# Notes on a Minibinder for a Tetratricopeptide Repeat Protein

The target is a tetratricopeptide repeat protein from *Alistipes senegalensis*, and the binder is an 81-residue minibinder.

Target sequence: MYCSLHPYDEELLKIEYNIISRQAEQEIGWAQFLKARHIAEHKREWEERLQDYYLPEEAFQEMLSWLQRAARNGVALAQYWLARLYGDKDNPYGIYDVKEAFRWLCAAEELPEAQYALARCYISGQCVDPDFERARRLQERAAAANYKDAILSFADWYSQGLYIEQDMVKAQE

Starting design: MKNVEELLDKKVEQEDQEGFMEKFLSLDPEEVVERFSKKSEDLKKLFEQVKEDPEELRIVLKFLGEAAFRYPSMSYFKDLL

Structure prediction before any mutation:
Amino acid sequence: MYCSLHPYDEELLKIEYNIISRQAEQEIGWAQFLKARHIAEHKREWEERLQDYYLPEEAFQEMLSWLQRAARNGVALAQYWLARLYGDKDNPYGIYDVKEAFRWLCAAEELPEAQYALARCYISGQCVDPDFERARRLQERAAAANYKDAILSFADWYSQGLYIEQDMVKAQE
Amino acid sequence: MKNVEELLDKKVEQEDQEGFMEKFLSLDPEEVVERFSKKSEDLKKLFEQVKEDPEELRIVLKFLGEAAFRYPSMSYFKDLL
């Protein structure tokens, strides 16, 4: 059973860490990515005021360090996750950087998740000049790969009729 | 994207993750390893280092399941569920 691994059992957590750390230190990118995921899942703490989990600053920096190594080693999911961290202006850890986010999204373009996120960048014009046709092509690629968020967002965007580029808004006035 | 909650992807009910993990970890490990190894040479190398030790393999699969719960692109095993 999944819950039989006790997250508060310090000895078991140490064993899990040692197994992944050995491989992560050999520069196996997926091991580095999995180590970052393990930190995020098992070092998070409950915050009663927020009714939600958070990752303490030290654990976040450790996770980020391994995530950056995995991204540099070409793990697309690590590149995508890193892009999401850099792209969140409300990030409480102070690492917001839209140029860095866009760079990592481009590196991860093979993923439908990244294709969808890139499409939104080209629609909004954040960090790149708006390019609606490129955005459409990226969303079509993600939808063709059966990425459900891209399919649902594409339908929702069309039905609302107001996914507005700056020029389209001005033309309507 | 939006906020720090996407650090752990989208906020989900813990019951949903536990249910997914129970199903995922009940799959035949050899089939899961085969599916992931075909998709990534790096994952293949990872599995080669742990496949002889059932406990180490179980731990690696636990980590992969946790990631797969969050990322649709890791649905290589969906037909096994």

Nothing here was measured in a laboratory; the structures and the binding effects are all computational predictions.

## Round 1: methionine 1 to tryptophan, aspartate 42 to phenylalanine

The template was the starting design. Its Met1, in the loop at the start of the chain, lay against the target's Arg84. Asp42, in helix 4, sat beside the target's Ile28 and Trp30, and its side chain hydrogen-bonded to the backbone of Gly29 and Trp30.

Predicted binding was far weaker, and the template stayed as it was. The model did not settle on a trustworthy pose, so no new contacts can be read from it. Phenylalanine cannot replace the hydrogen bonds of aspartate, which may have contributed, but the two edits cannot be separated here.

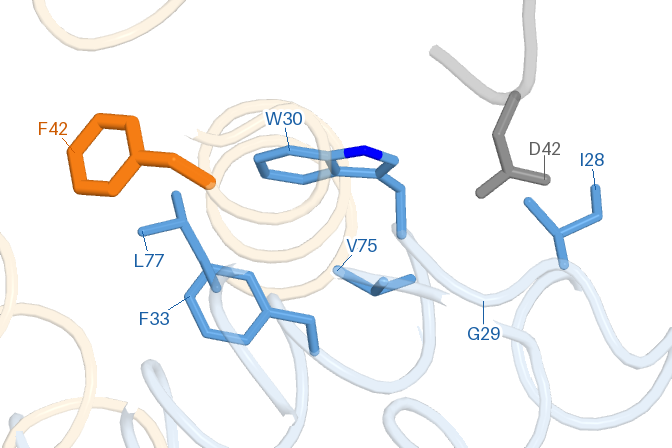
Aspartate 42 to phenylalanine, with the old side chain in gray, the new one in orange and target residues, including Gly29 and Trp30, in blue. The close-ups each come from a single predicted structure, whose polar contacts are dashed; the text goes by what most predictions agree on, which may be fewer bonds.

## Round 2: glutamate 66 to leucine

Glu66 sits in helix 5. In the template it hydrogen-bonded to the target's Tyr2 and His42 and also rested against Tyr2.

The predicted effect was negative, and the edit was dropped. Leu66 made only slight contact with the target's Arg37. The likely reason is polarity: leucine has no side-chain group that could keep the hydrogen bonds.

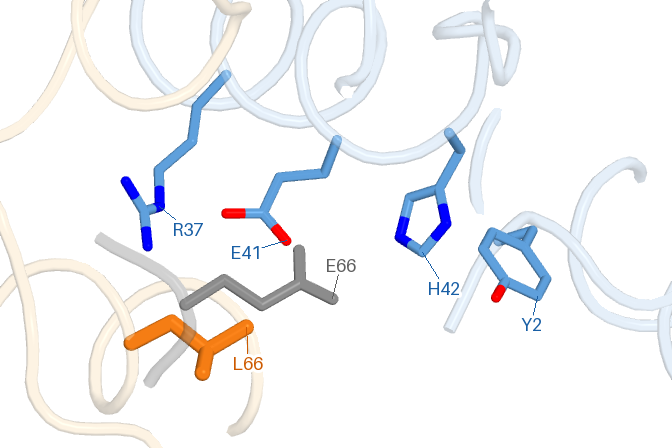
Glutamate 66 to leucine, shown with the target's Tyr2, Arg37, Glu41 and His42.

## Round 3: glutamate 5 to isoleucine, glutamate 66 to isoleucine

Glu5, in helix 1, was close to the target's Asp52, a pairing of like charges. Glu66 again offered its hydrogen bonds to Tyr2 and His42.

Predicted binding was about the same, so the template did not change. The pose shifted. Ile5 now lay against the target's Ala40, while Ile66 only grazed Arg37. Relief of the repulsion at position 5 may have offset the polar contacts lost at position 66, though the paired edits leave this unproven.

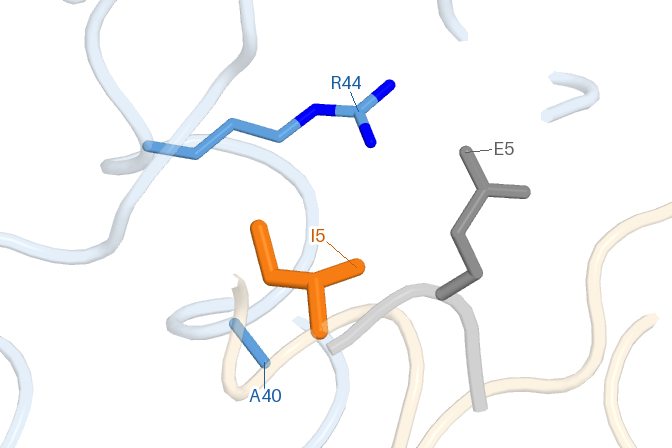
Glutamate 5 to isoleucine, shown near the target's Ala40 and Arg44.

## Round 4: valine 4 to phenylalanine

Val4, in helix 1, made only light contact with the target's Pro92 and Tyr93.

Predicted binding was stronger, and Phe4 entered the template. The new side chain packed firmly against the target's Tyr93. A larger, aromatic side chain probably covers more of this surface than valine could. With a single edit in the round, the gain can be assigned to it.

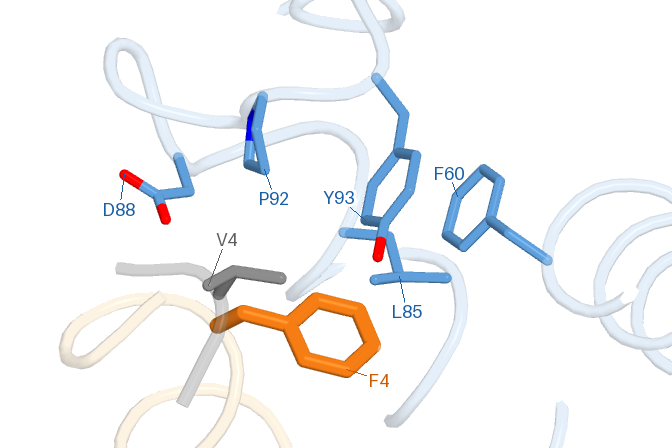
Valine 4 to phenylalanine, shown with target residues including Leu85, Pro92 and Tyr93.

## Round 5: glutamate 5 to alanine, leucine 7 to lysine, serine 73 to asparagine

In the new template, Glu5 formed a salt bridge with the target's Arg44 but remained near Asp52. Leu7, also in helix 1, lay against Asp88. Ser73, in the loop after helix 5, hydrogen-bonded to Glu113.

The predicted effect was positive, and all three edits were carried forward. The pose shifted. Ala5 packed on the target's Ala40 and Trp81 and formed a backbone-to-backbone hydrogen bond with Ala40. Lys7 made a salt bridge with Asp52, and Asn73 hydrogen-bonded to the backbone of Ala145. Phe4 gained a backbone hydrogen bond with Ala40 as well. Replacing negative charge and adding positive charge near Asp52 is a plausible source of the gain, but the three edits share the credit.

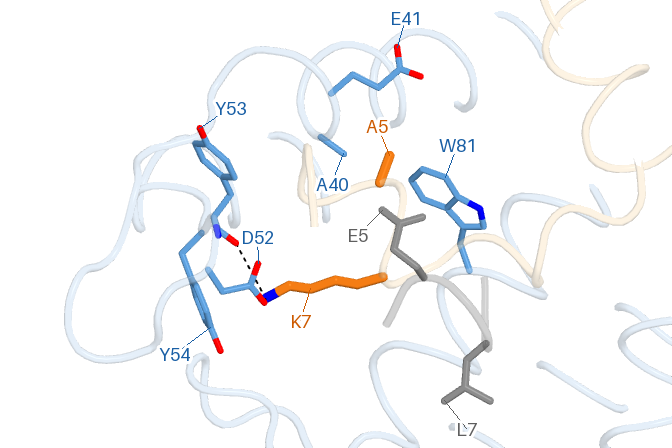
Leucine 7 to lysine and glutamate 5 to alanine, shown with target residues including Ala40, Asp52, Tyr53 and Trp81.

## Round 6: glutamate 13 to lysine, glutamate 18 to lysine, glutamate 66 to leucine

Glu13, in a loop, contacted the target's Tyr147 and Lys148, and its side chain hydrogen-bonded to the backbone of Lys148. Glu18, in helix 2, just brushed Tyr2. Glu66 still hydrogen-bonded to Tyr2, although it now lay close to the like-charged Glu41.

Predicted binding was far weaker, and none of the edits was kept. The pose shifted, all three new side chains lacked steady contact with the target, and Phe4 lost its contacts with Ala40. Lysine at position 13 would bring positive charge toward the target's Lys148, a likely but unisolated part of the loss.

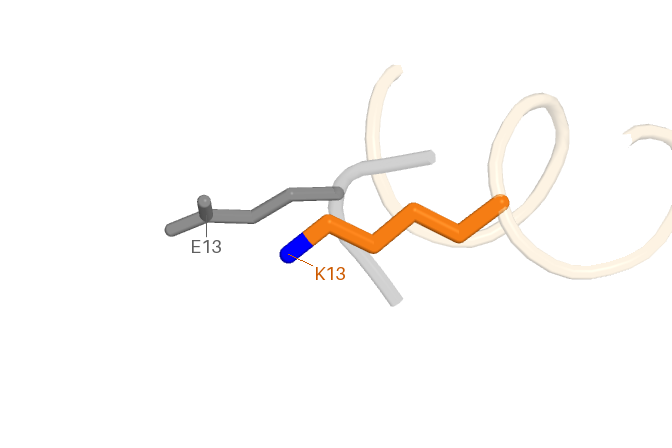
Glutamate 13 to lysine, with no target residue close enough to be drawn.

## Round 7: phenylalanine 63 to leucine, alanine 67 to valine

Both positions are in helix 5. Phe63 packed against the target's Glu16, Ile20, Leu34 and His38, whereas Ala67 had no steady contact.

Predicted binding was stronger, and both edits joined the template. Leu63 kept its contacts with Glu16 and Leu34 but gave up those with Ile20 and His38. Val67 now packed on the target's Trp30 and Phe33. The larger side chain at position 67 may account for the gain by adding nonpolar contact, but the pair was never split.

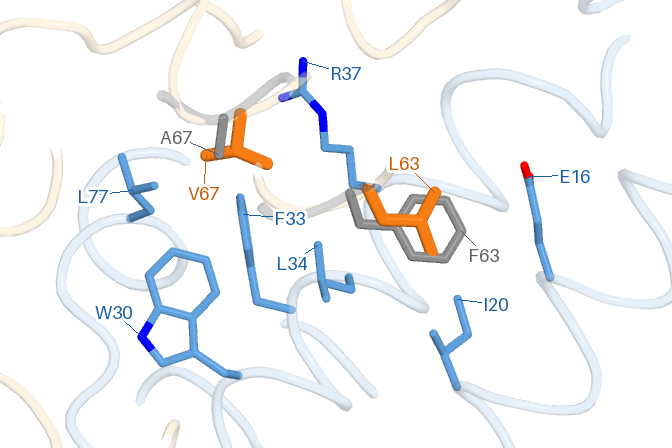
Phenylalanine 63 to leucine and alanine 67 to valine, shown with target residues including Glu16, Trp30, Phe33 and Leu34.

## Round 8: aspartate 42 to alanine

Asp42 still packed beside the target's Ile28, Gly29 and Trp30, with side-chain hydrogen bonds to the backbone of Gly29 and Trp30.

The predicted effect was negative, and Asp42 stayed. Ala42 touched only Trp30. Alanine is smaller and cannot form those side-chain hydrogen bonds, which is the probable reason for the loss. This single edit also makes it more likely that position 42 mattered in the first round.

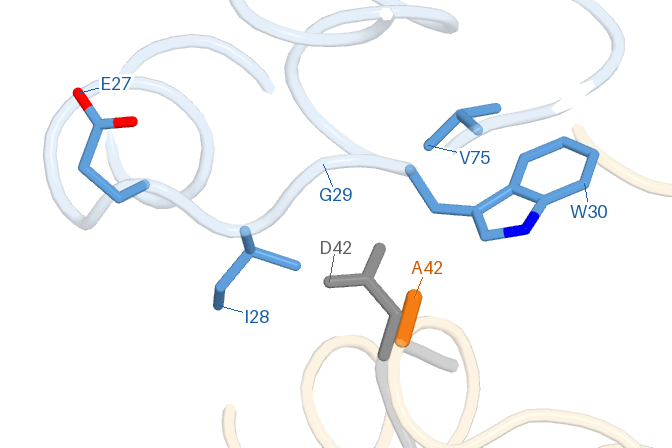
Aspartate 42 to alanine, shown with target residues including Ile28, Gly29 and Trp30.

## Round 9: phenylalanine 4 to valine, alanine 5 to isoleucine, tyrosine 76 to proline

Phe4 now packed among the target's Ala40, Leu55, Phe60, Met63, Leu85 and Tyr93. Ala5 lay against Ala40, Glu41 and Trp81. Both formed backbone hydrogen bonds with Ala40. Tyr76, in the C-terminal loop, packed on Trp30.

Predicted binding was essentially unchanged, and the template was left alone. Val4 moved to Leu85, Asp88, Pro92 and Tyr93, while Ile5 took up contacts with Leu55, Phe60, Met63 and Tyr93. Pro76 barely reached Trp30. The larger isoleucine may have made up for the smaller valine, since it gained several of the contacts that Phe4 had made.

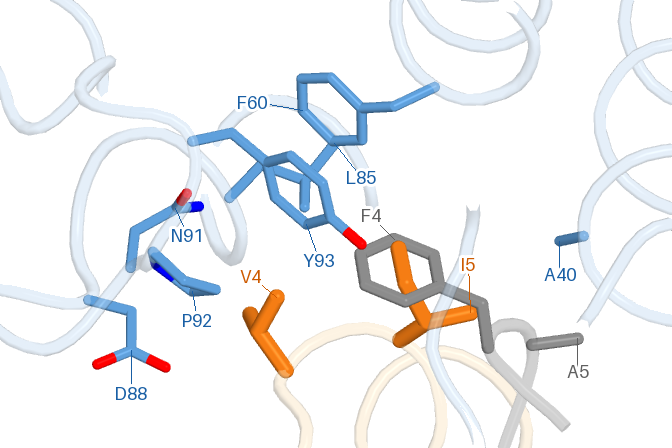
Phenylalanine 4 to valine and alanine 5 to isoleucine, shown with target residues including Ala40, Phe60, Leu85 and Tyr93.

## Round 10: glutamate 13 to glutamine, glutamate 56 to aspartate, arginine 58 to leucine

Glu13 held its place beside the target's Tyr147 and Lys148. Glu56, in helix 5, packed on Ile19 and formed a salt bridge with Arg22. Arg58, in the same helix, lay against the target's Met1.

Predicted binding was weaker, and the template was retained. Asp56 preserved both of its contacts, but Gln13 and Leu58 had none that were steady, and the pose shifted. The loss of negative charge near Lys148 may have hurt, though the contribution of Leu58 cannot be ruled out.

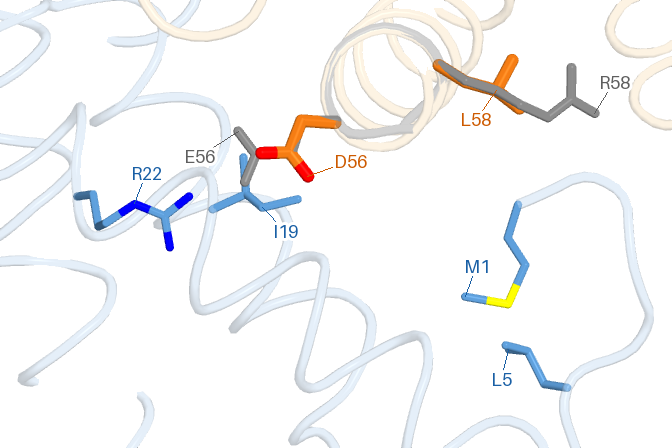
Glutamate 56 to aspartate and arginine 58 to leucine, shown with the target's Met1, Leu5, Ile19 and Arg22.

## Round 11: lysine 62 to histidine

Lys62, in helix 5, packed on the target's Tyr2 and Leu5 and made a salt bridge with Glu16.

The predicted effect was negative, and the lysine remained. His62 only skimmed Tyr2 and Glu16, and the backbone hydrogen bond between Phe4 and Ala40 was lost as well. Histidine is shorter than lysine and usually uncharged near neutral pH, so it is probably a poorer partner for Glu16.

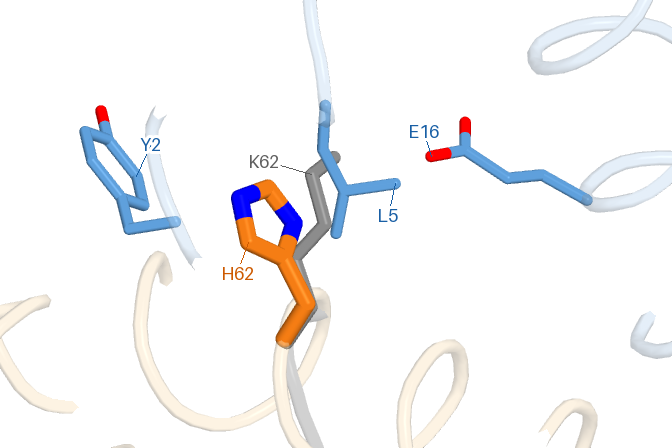
Lysine 62 to histidine, shown with the target's Tyr2, Leu5 and Glu16.

## Round 12: leucine 8 to isoleucine, leucine 43 to tyrosine

Leu8, in helix 1, packed on the target's Trp81 and Leu85, and its backbone hydrogen-bonded to Arg84. Leu43, in helix 4, lay against Trp30.

Predicted binding held level, and neither edit was adopted. Ile8 kept all of those contacts and added one with Arg84, while Tyr43 stayed on Trp30. The similar size and nonpolar character of leucine and isoleucine fit the small effect at position 8.

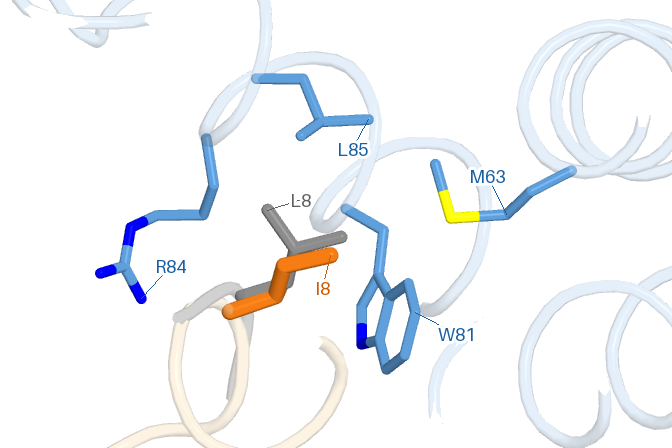
Leucine 8 to isoleucine, shown with the target's Met63, Trp81, Arg84 and Leu85.

## Round 13: tyrosine 71 to leucine

Tyr71, in the loop after helix 5, packed on the target's Leu77, Tyr80 and Glu113 and hydrogen-bonded to Trp81.

Predicted binding was far weaker, and Tyr71 was kept. Leu71 retained only the contact with Leu77, and the pose shifted, with Phe4 losing its backbone hydrogen bond to Ala40. Leucine has neither an aromatic ring nor a hydroxyl group, which probably explains why it could not stand in for tyrosine.

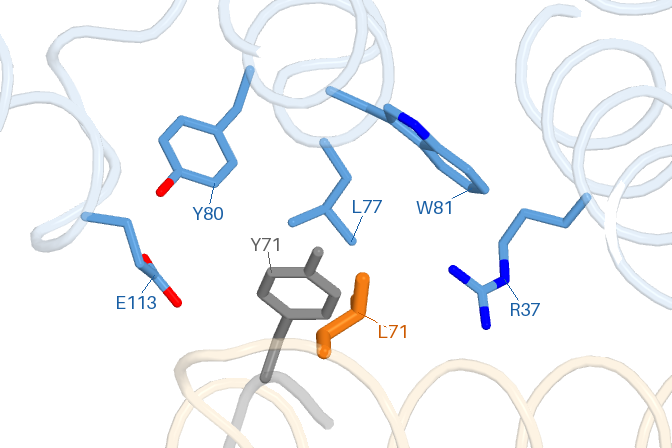
Tyrosine 71 to leucine, shown with target residues including Leu77, Tyr80, Trp81 and Glu113.

## Round 14: glutamate 56 to tyrosine, lysine 62 to arginine, tyrosine 71 to lysine

In the template, Glu56 paired with the target's Arg22, Lys62 paired with Glu16, and Tyr71 filled its place among Leu77, Tyr80, Trp81 and Glu113.

The predicted effect was strongly negative, and all three edits were rejected. Tyr56 kept Ile19 but lost the salt bridge, Arg62 only grazed Glu16, and Lys71 had no steady contact. The pose shifted too. Losing the aromatic side chain at position 71 is a likely contributor, given the previous round, but the other two edits may also have done harm.

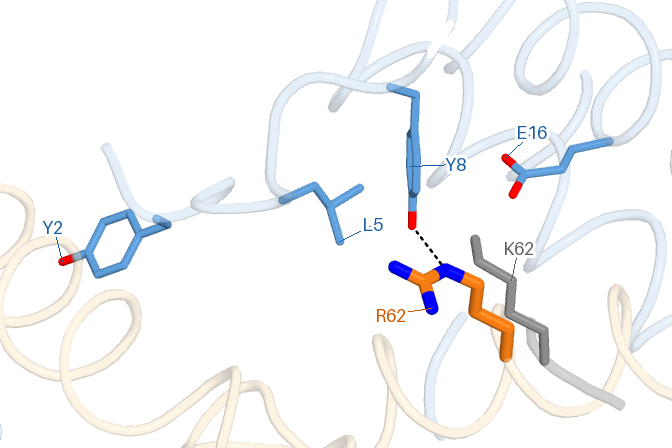
Lysine 62 to arginine, shown with the target's Tyr2, Leu5, Tyr8 and Glu16.

## Round 15: glutamate 22 to glutamine

Glu22, in helix 2, made only faint contact with the target's Met1, Tyr2 and Cys3.

Predicted binding was much the same, and the template did not change. Gln22 had no steady contact. Since the glutamate had contributed little, removing its charge probably cost little.

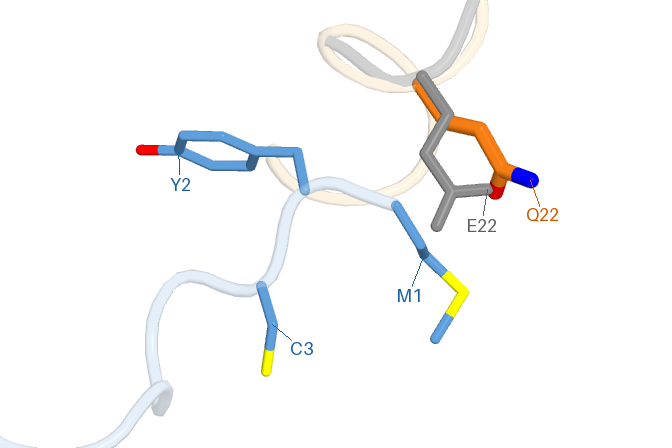
Glutamate 22 to glutamine, shown with the target's Met1, Tyr2 and Cys3.

## Round 16: lysine 10 to glycine, lysine 78 to histidine

Lys10, in a loop, packed on the target's Glu113 and Tyr147 and formed a salt bridge with Glu113. Lys78, near the end of the chain, just touched Ala144 and Ala145.

Predicted binding was again about equal, and both lysines stayed. Gly10 only brushed Arg84, and His78 had no steady contact. The contacts do not explain why losing the salt bridge cost so little.

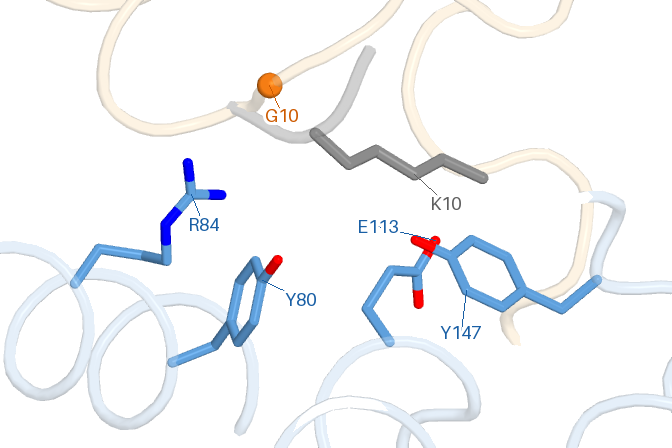
Lysine 10 to glycine, shown with the target's Tyr80, Arg84, Glu113 and Tyr147.

## The final design

The best design was the template formed in round 7. It carried six edits: valine 4 to phenylalanine, glutamate 5 to alanine, leucine 7 to lysine, phenylalanine 63 to leucine, alanine 67 to valine and serine 73 to asparagine. Its predicted binding was far stronger than that of the starting design.

Final design: MKNFAEKLDKKVEQEDQEGFMEKFLSLDPEEVVERFSKKSEDLKKLFEQVKEDPEELRIVLKLLGEVAFRYPNMSYFKDLL

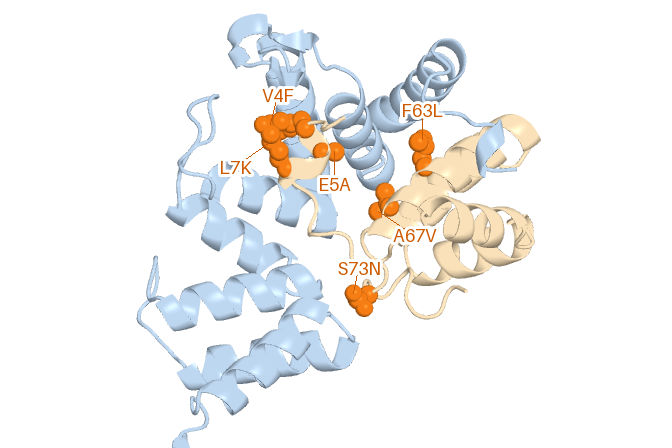
The whole final complex, with the target in pale blue, the binder in pale orange and the side chains that differ from the start as orange spheres.

## What this target wants from a binder

The predictions favor a nonpolar helix 1 against the target's Ala40, Leu85 and Tyr93. Phenylalanine at position 4 helped on its own, although valine there was tolerated when isoleucine came in at position 5 and proline at 76. Position 5 appears better without a negative charge near Asp52. Position 8 accepts leucine or isoleucine. Lysine 7 came in with a favorable group, but it has no clear contact in the final model, so its own value is uncertain.

Position 42 calls for aspartate, whose side chain reaches the backbone of Gly29 and Trp30; alanine alone weakened the prediction. Position 71 calls for tyrosine, and leucine there was very costly. Lysine is favored at position 62, beside Glu16: histidine was worse, and arginine, tested only in a losing group, also failed to keep the contact. Positive charge alone may therefore not be enough.

Glutamate is the safer choice at position 66. Leucine alone was worse, while isoleucine broke even only alongside a change at position 5. Glutamate also looks preferable at position 13, near Lys148, though both replacements were tested in groups. Leucine 63, valine 67 and asparagine 73 belong to winning combinations, so their separate effects remain open.

Positions 10, 22 and 78 seem more forgiving. The main things to avoid are nonpolar side chains where aspartate 42 and glutamate 66 make hydrogen bonds, and the loss of the aromatic ring at position 71.